# Fitting an antibody to arsenate reductase

How does an antibody cover a hydrophobic patch while satisfying the charges around it? This site on arsenate reductase from Enterobacterales poses that problem, with leucine, valine and phenylalanine lying beside acidic and basic side chains. All structures and binding outcomes here are computed rather than measured.

Target: MSDNPATPLLCLYGIKNCDTIKKARRWLEEQNIAYQFHDYRVDGLSDEHLQGFIDKLGWEPLLNTRGTTWRKLPPAQRDAITDAQSAKLLMLEQPAIIKRPLLEAANGELLLGFKIEVYQQFIQQHLQKVTHNQNAIEVQ

Starting antibody Fv: VH: QVQLVQSGAEVKKPGASVKVSCKAFGYTHGYYFDHWVRQAPGQGLEWVGWIFFKLGFINYAQKFQGRVTMTRDTSISTAYMELSRLRSDDTAVYYCARDELSDDGDVIWGQGTMVTVSS VL: DIQMTQSPSSVSASVGDRVTIACRASESVIDDLNWYQQRPGKAPQLLIYAASKLRSGVPSRFSGSGSGTDFTLTINSLQPEDFATYYCQQDLSSPDTFGGGTKLEIK

Predicted complex (target, then binder):
Amino acid sequence: MSDNPATPLLCLYGIKNCDTIKKARRWLEEQNIAYQFHDYRVDGLSDEHLQGFIDKLGWEPLLNTRGTTWRKLPPAQRDAITDAQSAKLLMLEQPAIIKRPLLEAANGELLLGFKIEVYQQFIQQHLQKVTHNQNAIEVQ
Amino acid sequence: QVQLVQSGAEVKKPGASVKVSCKAFGYTHGYYFDHWVRQAPGQGLEWVGWIFFKLGFINYAQKFQGRVTMTRDTSISTAYMELSRLRSDDTAVYYCARDELSDDGDVIWGQGTMVTVSS
Amino acid sequence: DIQMTQSPSSVSASVGDRVTIACRASESVIDDLNWYQQRPGKAPQLLIYAASKLRSGVPSRFSGSGSGTDFTLTINSLQPEDFATYYCQQDLSSPDTFGGGTKLEIK
């Protein structure tokens, strides 16, 4: 088979036109790394799916309080965001406020944000883990 | 706002080691770099390396490879840089800087730690 | 390693002047280029990230432009507090190298 596996092992989450998403996708494609892209606005985002991210990362890392979506909120609305539930409701209503990209490995481990050397180390660890798991599955 | 507070100034002899700490106060979630940058008297900024706080991934400038170790303690939101086998040209102010992985571009700097290496 | 070359190394200017500072990367950094200001005895402070985006609270007289390998910091209508040393830095690929700095002095 070619060096391009048929089944993507990585899923990249975000919003298609965001600058960091474009950079992450460009780098992954230049490295010939297979991945699936999930656009929150096109492919959707359920309460259950977002709750899964919150359970793994916490709500505070996921909430972009430095971007324009946050800065445009009325101060009283910003002050009302005090826990996972209030943050989740806001993120479901306005997916642009979710920090991006979010990279998910096949085993469900998550990486928030993009930096080449972090992606290199994360993906290398997860390619090693995925190969190990695939060998175990094949033996069964 | 997040504030970074570094440990106090150090005077060391050649051949010794120094360990500088950088404690974060305020909201901390771990998805950021703690960079270390040094500046010798009258000189420019020199990148030493980073540690990605949440996952402990490291990257060191080649010049410091083998002499620098960056660690962190997630329970007290503190990063450390240890430089061993000190020599006089390691005399510098050592800064920590926190750089979140986000589009907002915010970077917060510690106050700097003067390390003086003299015989 | 990506090397960053700044020019000029120093510049003398008067309050009210317009100053430009150049930064050249040895290979493309796309738009992953930051500008820092450092006042004597102080830590550097971020002015501009992603080549052209102003950090919150930075006066609009500062602007950044460029992409790829060639970048410019422009300060319109210099103020007394702008006399400092300025550094570019790329953060596309580690090591996250700095330029050599440009010292902006009162004429």

Numbering is sequential along each chain. Antibody residues are marked VH or VL, and unmarked residues belong to the target. Each step modifies the running best, initially the starting design.

## The lysine contacts and CDR-H3

What does VL Asp32Gln + Asp91Glu + Asp96Trp do, given that VL Asp32 and VL Asp96 form salt bridges with Lys23 and Lys115, respectively, and the VL Asp91 backbone hydrogen-bonds to Lys115? Predicted binding is greatly reduced. The backbone bond survives, but both bridges disappear, probably leaving the lysines poorly compensated.

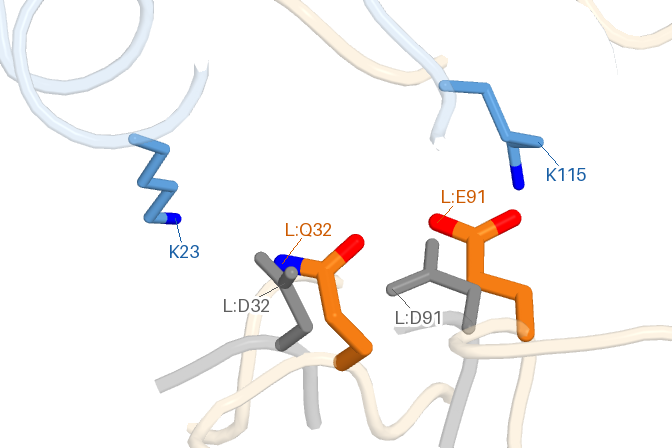
VL Asp32Gln + Asp91Glu near Lys23 and Lys115, with old side chains gray, new ones orange and target residues blue. Each close-up shows one of several predicted models, with close polar atoms joined by dashes; the text counts only contacts that most of the models share.

VH Leu101 touches Gly113, VH Asp104 touches Arg66, and VL Ser93 hydrogen-bonds to Glu117. What follows from VH Leu101Ile + Asp104Glu with VL Ser93Thr? Predicted binding is essentially unchanged, so the starting design stays. Isoleucine adds packing and a backbone bond with Phe114, glutamate bonds to Asn64, and threonine retains Glu117. These conservative changes may simply balance out.

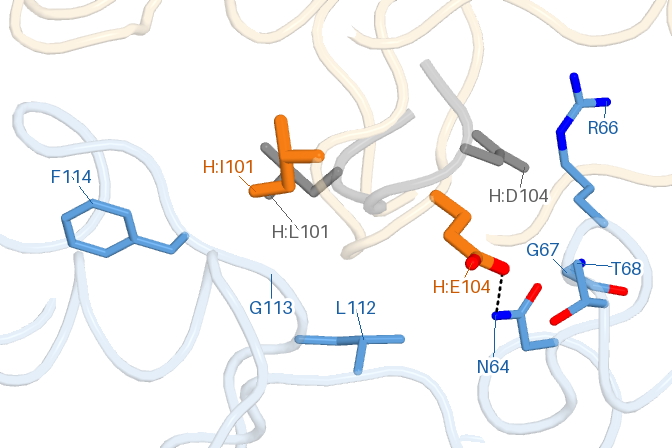
VH Leu101Ile + Asp104Glu near Asn64, Arg66, Gly113 and Phe114.

How about VH Tyr27Arg + Tyr31Arg with VL Asp32Ser + Asp96Tyr? The first tyrosine touches Glu60, the second Leu57, Pro61 and Leu112, and the aspartates pair with the lysines. The design ranks far lower. VH Arg27 has no stable partner and VH Arg31 loses Leu112. New hydrogen bonds to Leu57 and Glu117, and a VL Asp91 bridge to Lys115, apparently cannot replace the original contacts.

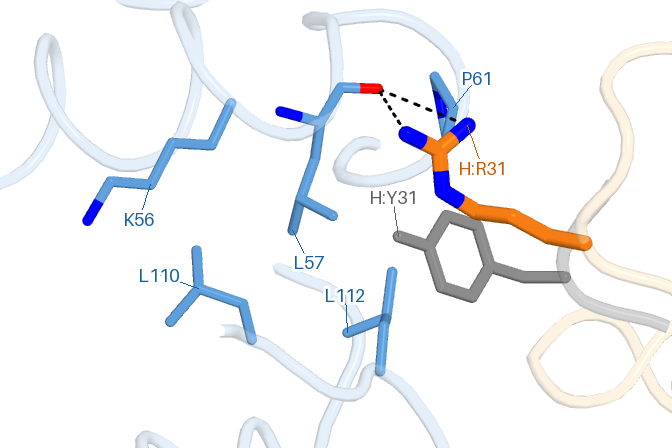
VH Tyr31Arg near Leu57, Pro61 and Leu112.

What happens with VH Ile58Thr + Leu101Ile + Asp103Asn, whose original residues contact Gln121, Gly113 and Thr20, respectively? Predicted binding improves, and this becomes the running best. Threonine keeps the backbone bond to Gln121, asparagine releases Thr20, and isoleucine adds Phe114. That packing may help, although the same isoleucine brought no net gain earlier.

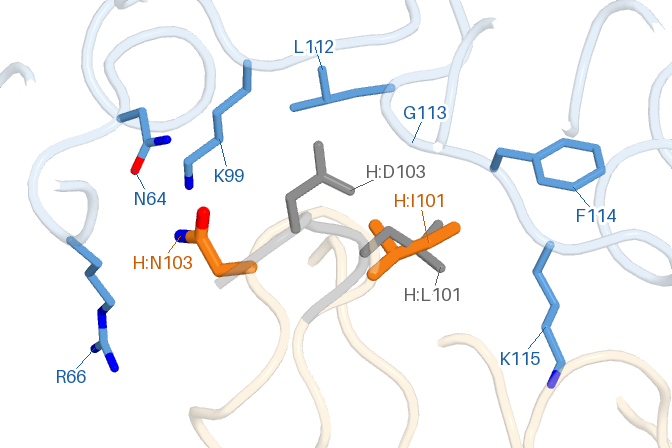
VH Leu101Ile + Asp103Asn near Lys99, Gly113 and Phe114.

## Around Lys115 and the adjoining helix

VH Phe57 lies along Val118, Gln121, Phe122 and Gln125, VH Ile101 covers Gly113 and Phe114, and VL Asp91 and VL Asp96 hold Lys115. Where does VH Phe57Trp + Ile101His with VL Asp91Tyr + Asp96Ala rank? It ranks lower. Tryptophan keeps the helix contacts and histidine meets Phe114 and Lys115, but both VL bonds to Lys115 vanish, a plausible cause.

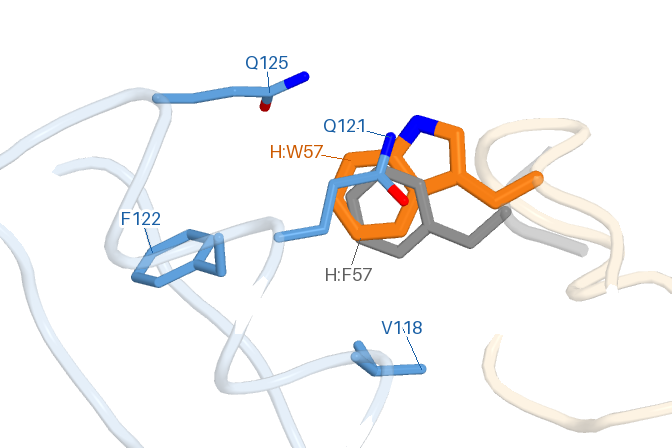
VH Phe57Trp against Val118, Gln121, Phe122 and Gln125.

What of VH Thr58Asn with VL Asp32Gln + Ser94His, at positions bonded to Gln121, Lys23 and Glu117, respectively? The predicted loss is large. Asparagine preserves its backbone bond, while histidine merely rests against Glu117 and glutamine hardly reaches Lys23. The lost VL bonds likely matter most.

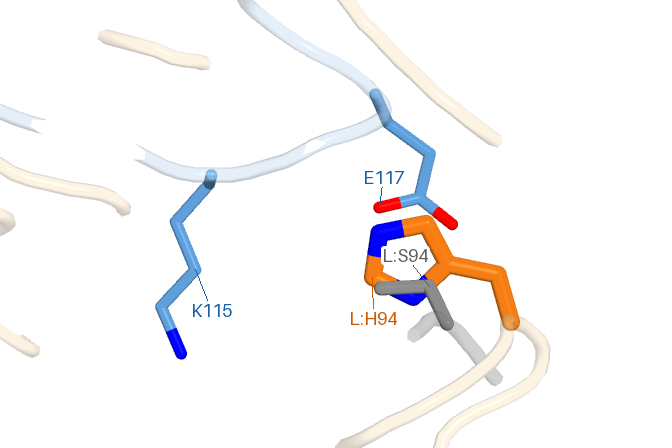
VL Ser94His beside Lys115 and Glu117.

VH Phe33 lies against Lys115 and Val118, VL Ile30 touches Lys23, and VL Ser93 bonds to Glu117. What do the charges in VH Phe33Asp with VL Ile30Glu + Ser93Lys do? The modelled interaction gets much weaker. Aspartate bridges to Lys115, while the new VL residues only graze the target. An ion pair seems a poor substitute for the lost packing.

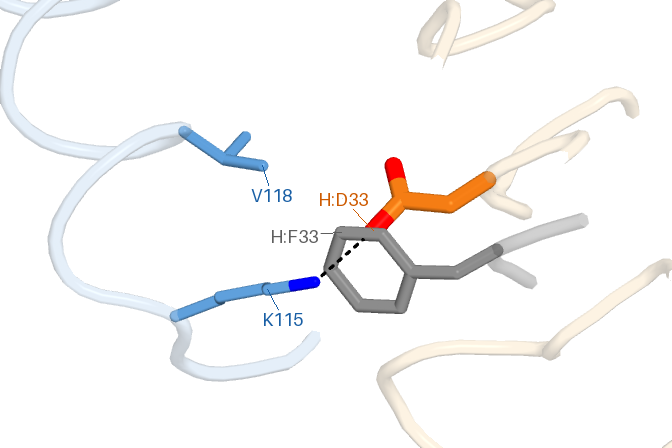
VH Phe33Asp beside Lys115 and Val118.

And VH Phe33Asp + Ser102Asn with VL Asp32Tyr, replacing that same ring, a serine grazing Lys99, and a partner of Lys23? This is expected to be a much weaker binder. Aspartate again pairs with Lys115, asparagine bonds to the Arg100 and Phe114 backbones, and tyrosine meets Ile116. Losing the VH ring and the Lys23 bridge probably outweighs these additions.

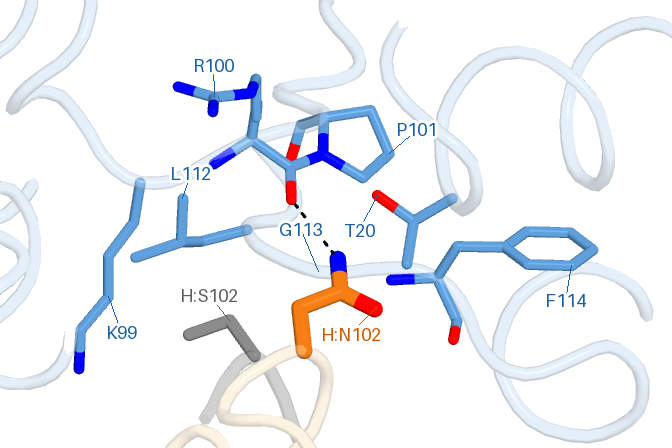
VH Ser102Asn near Thr20, Arg100, Gly113 and Phe114.

## CDR-H1 and the Lys99 region

VH Tyr27 now lacks a stable contact, VH Glu100 bridges to Lys99, and VH Ser102 brushes it. What comes of VH Tyr27Trp + Glu100Trp + Ser102Gln? The design ranks about level, and the running best stands. Neither tryptophan engages, but glutamine contacts Lys99 and bonds to the Arg100 backbone. The bridge may be dispensable, or glutamine may compensate.

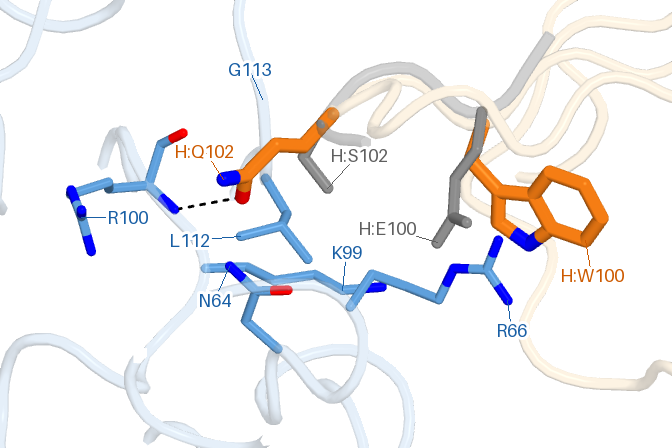
VH Glu100Trp + Ser102Gln near Arg66, Lys99 and Arg100.

How does VH Tyr27Leu + Tyr31Leu with VL Asp91Gly fare, when VH Tyr31 covers Leu57 and Leu112 and VL Asp91 bonds to Lys115? Predicted binding is reduced. VH Leu27 stays unengaged, VH Leu31 keeps only Leu112, and glycine retains the backbone bond. Glycine's flexibility or the missing charge could be responsible, but the contacts do not settle it.

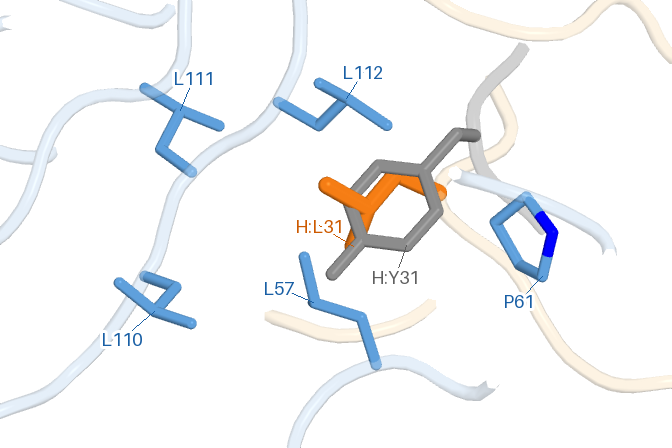
VH Tyr31Leu near Leu57, Pro61 and Leu112.

## CDR-H2 and the Phe122 surface

VH Leu55 skims Leu111 and Phe122, VH Phe57 covers the helix, and VL Ile30 and VL Ser94 meet Lys23 and Glu117. What does VH Leu55Glu + Phe57Gln with VL Ile30Tyr + Ser94Ala bring? It brings a predicted loss. The pose shifts, tyrosine reaches Arg26 and Glu30, and alanine keeps Glu117. Glutamine hydrogen-bonds to the helix, but neither new VH residue covers Phe122, which may explain the decline.

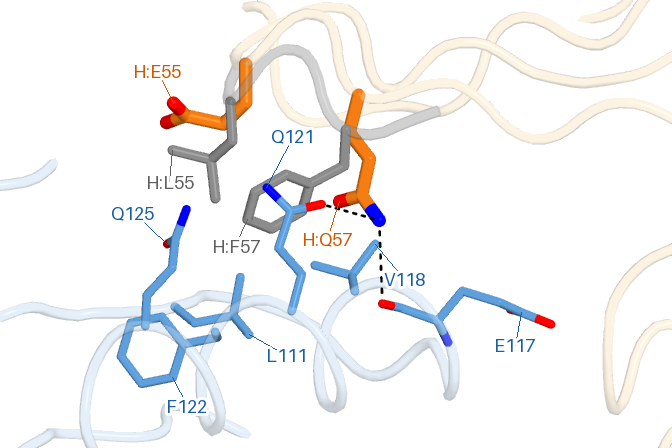
VH Leu55Glu + Phe57Gln near Leu111, Gln121 and Phe122.

What about VH Phe57Tyr + Asn103Asp with VL Ser93Arg, replacing the ring on the helix, an unengaged asparagine and a partner of Glu117? The modelled interaction is about as strong, and nothing is carried forward. Tyrosine hydrogen-bonds to Gln125 and aspartate engages Thr20 and Arg100, perhaps offset by arginine giving up the Glu117 bond.

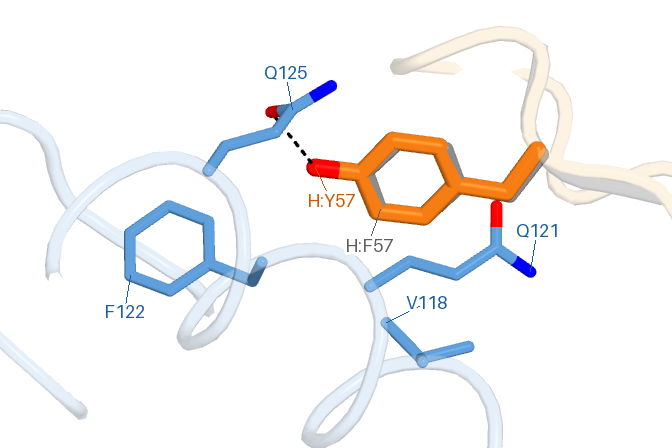
VH Phe57Tyr against Val118, Gln121, Phe122 and Gln125.

Take those same positions and the VL Asp96 bridge to Lys115: how does VH Phe57Ile + Asn103Tyr with VL Ser93Asn + Asp96Glu compare? It ranks far lower. Glutamate keeps the bridge and tyrosine finds Arg66, but asparagine loses the Glu117 bond and isoleucine touches only Gln121. Reduced helix coverage is a likely contributor.

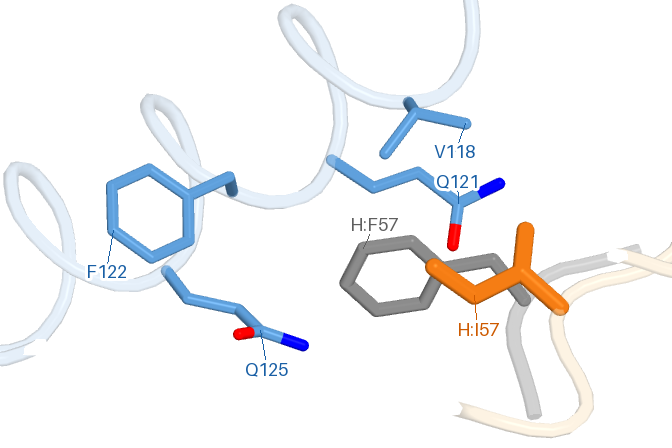
VH Phe57Ile beside Val118, Gln121, Phe122 and Gln125.

VH Asp104 now has no lasting contact, while VH Phe57 and VL Ser93 still hold the helix. What results from VH Phe57Tyr + Asp104Pro with VL Ser93Arg? The modelled interaction gets stronger, giving a new running best. Tyrosine bonds to Gln125, arginine lies against Ile116, and proline stays unengaged. Since the tyrosine and arginine also appeared in a level design, proline may help by shaping the loop.

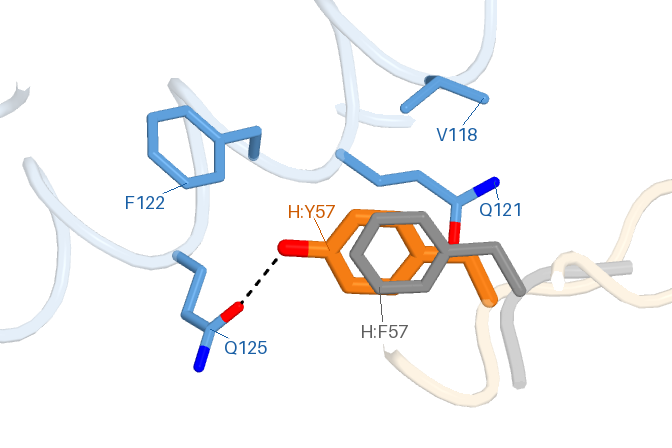
VH Phe57Tyr with Val118, Gln121, Phe122 and Gln125.

Now VH Tyr31 touches Leu57 and Leu112, VH Leu55 skims Leu111 and Phe122, VH Ser102 meets Lys99, and VH Asn103 meets Arg66. What does VH Tyr31Pro + Leu55Tyr + Ser102Ala + Asn103Asp do? It yields a predicted gain and is carried forward. Proline keeps Leu112, alanine adds it, tyrosine bonds to Glu109 and covers Phe122, and aspartate bridges to Arg66 and Lys99. Packing and charge pairing plausibly both contribute, though no replacement is isolated.

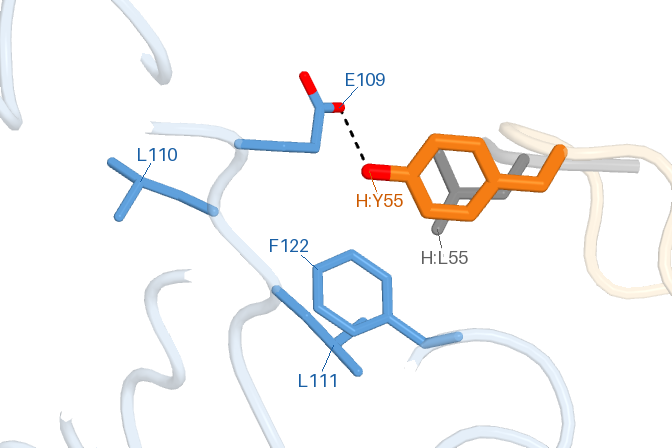
VH Leu55Tyr near Glu109, Leu111 and Phe122.

VH Gly30 grazes Pro61, VH Tyr55 and VH Tyr57 share Phe122, and VL Arg93 touches Ile116. What follows from VH Gly30Asp + Tyr55Glu + Tyr57Arg with VL Arg93Asn? Predicted binding is sharply reduced. The modelled placement is too uncertain to assign contacts, though charges probably suit this hydrophobic surface poorly.

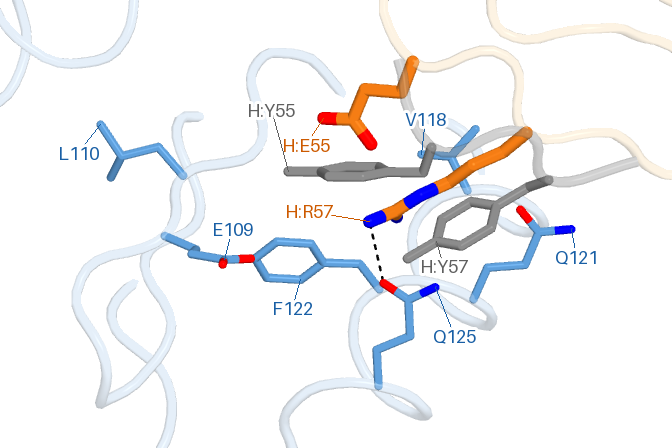
VH Tyr55Glu + Tyr57Arg with Glu109, Val118 and Phe122.

## The whole interface

The overall best carries VH Tyr31Pro + Leu55Tyr + Phe57Tyr + Ile58Thr + Leu101Ile + Ser102Ala + Asp104Pro and VL Ser93Arg, with VH Asp103 restored. Its interface is confidently modelled, and it is expected to be a much stronger binder than the starting design.

Final design: VH: QVQLVQSGAEVKKPGASVKVSCKAFGYTHGPYFDHWVRQAPGQGLEWVGWIFFKYGYTNYAQKFQGRVTMTRDTSISTAYMELSRLRSDDTAVYYCARDEIADPGDVIWGQGTMVTVSS VL: DIQMTQSPSSVSASVGDRVTIACRASESVIDDLNWYQQRPGKAPQLLIYAASKLRSGVPSRFSGSGSGTDFTLTINSLQPEDFATYYCQQDLRSPDTFGGGTKLEIK

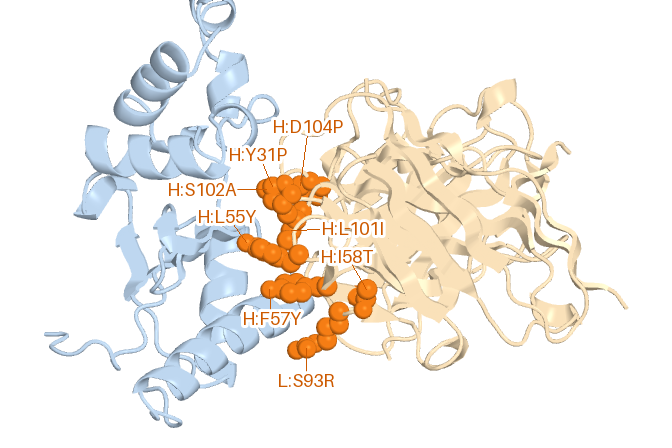
The final complex, with the target pale blue, the antibody pale orange and side chains that differ from the start as orange spheres.

So what does this target want? The predictions favor aromatic rings at VH 33, 55 and 57 over Val118 and Phe122, with tyrosines at the latter two reaching Glu109 and Gln125. They favor nonpolar side chains at VH 101 and 102 along Leu112 to Phe114. Around this core, they favor aspartates at VL 32 for Lys23, VL 96 for Lys115, and VH 103 and 106 for Arg66.

Designs that remove those VL acids, or the rings at VH 33 or 57, consistently rank lower, although other replacements always accompany them. The predictions therefore argue against trading these contacts for new hydrogen bonds elsewhere.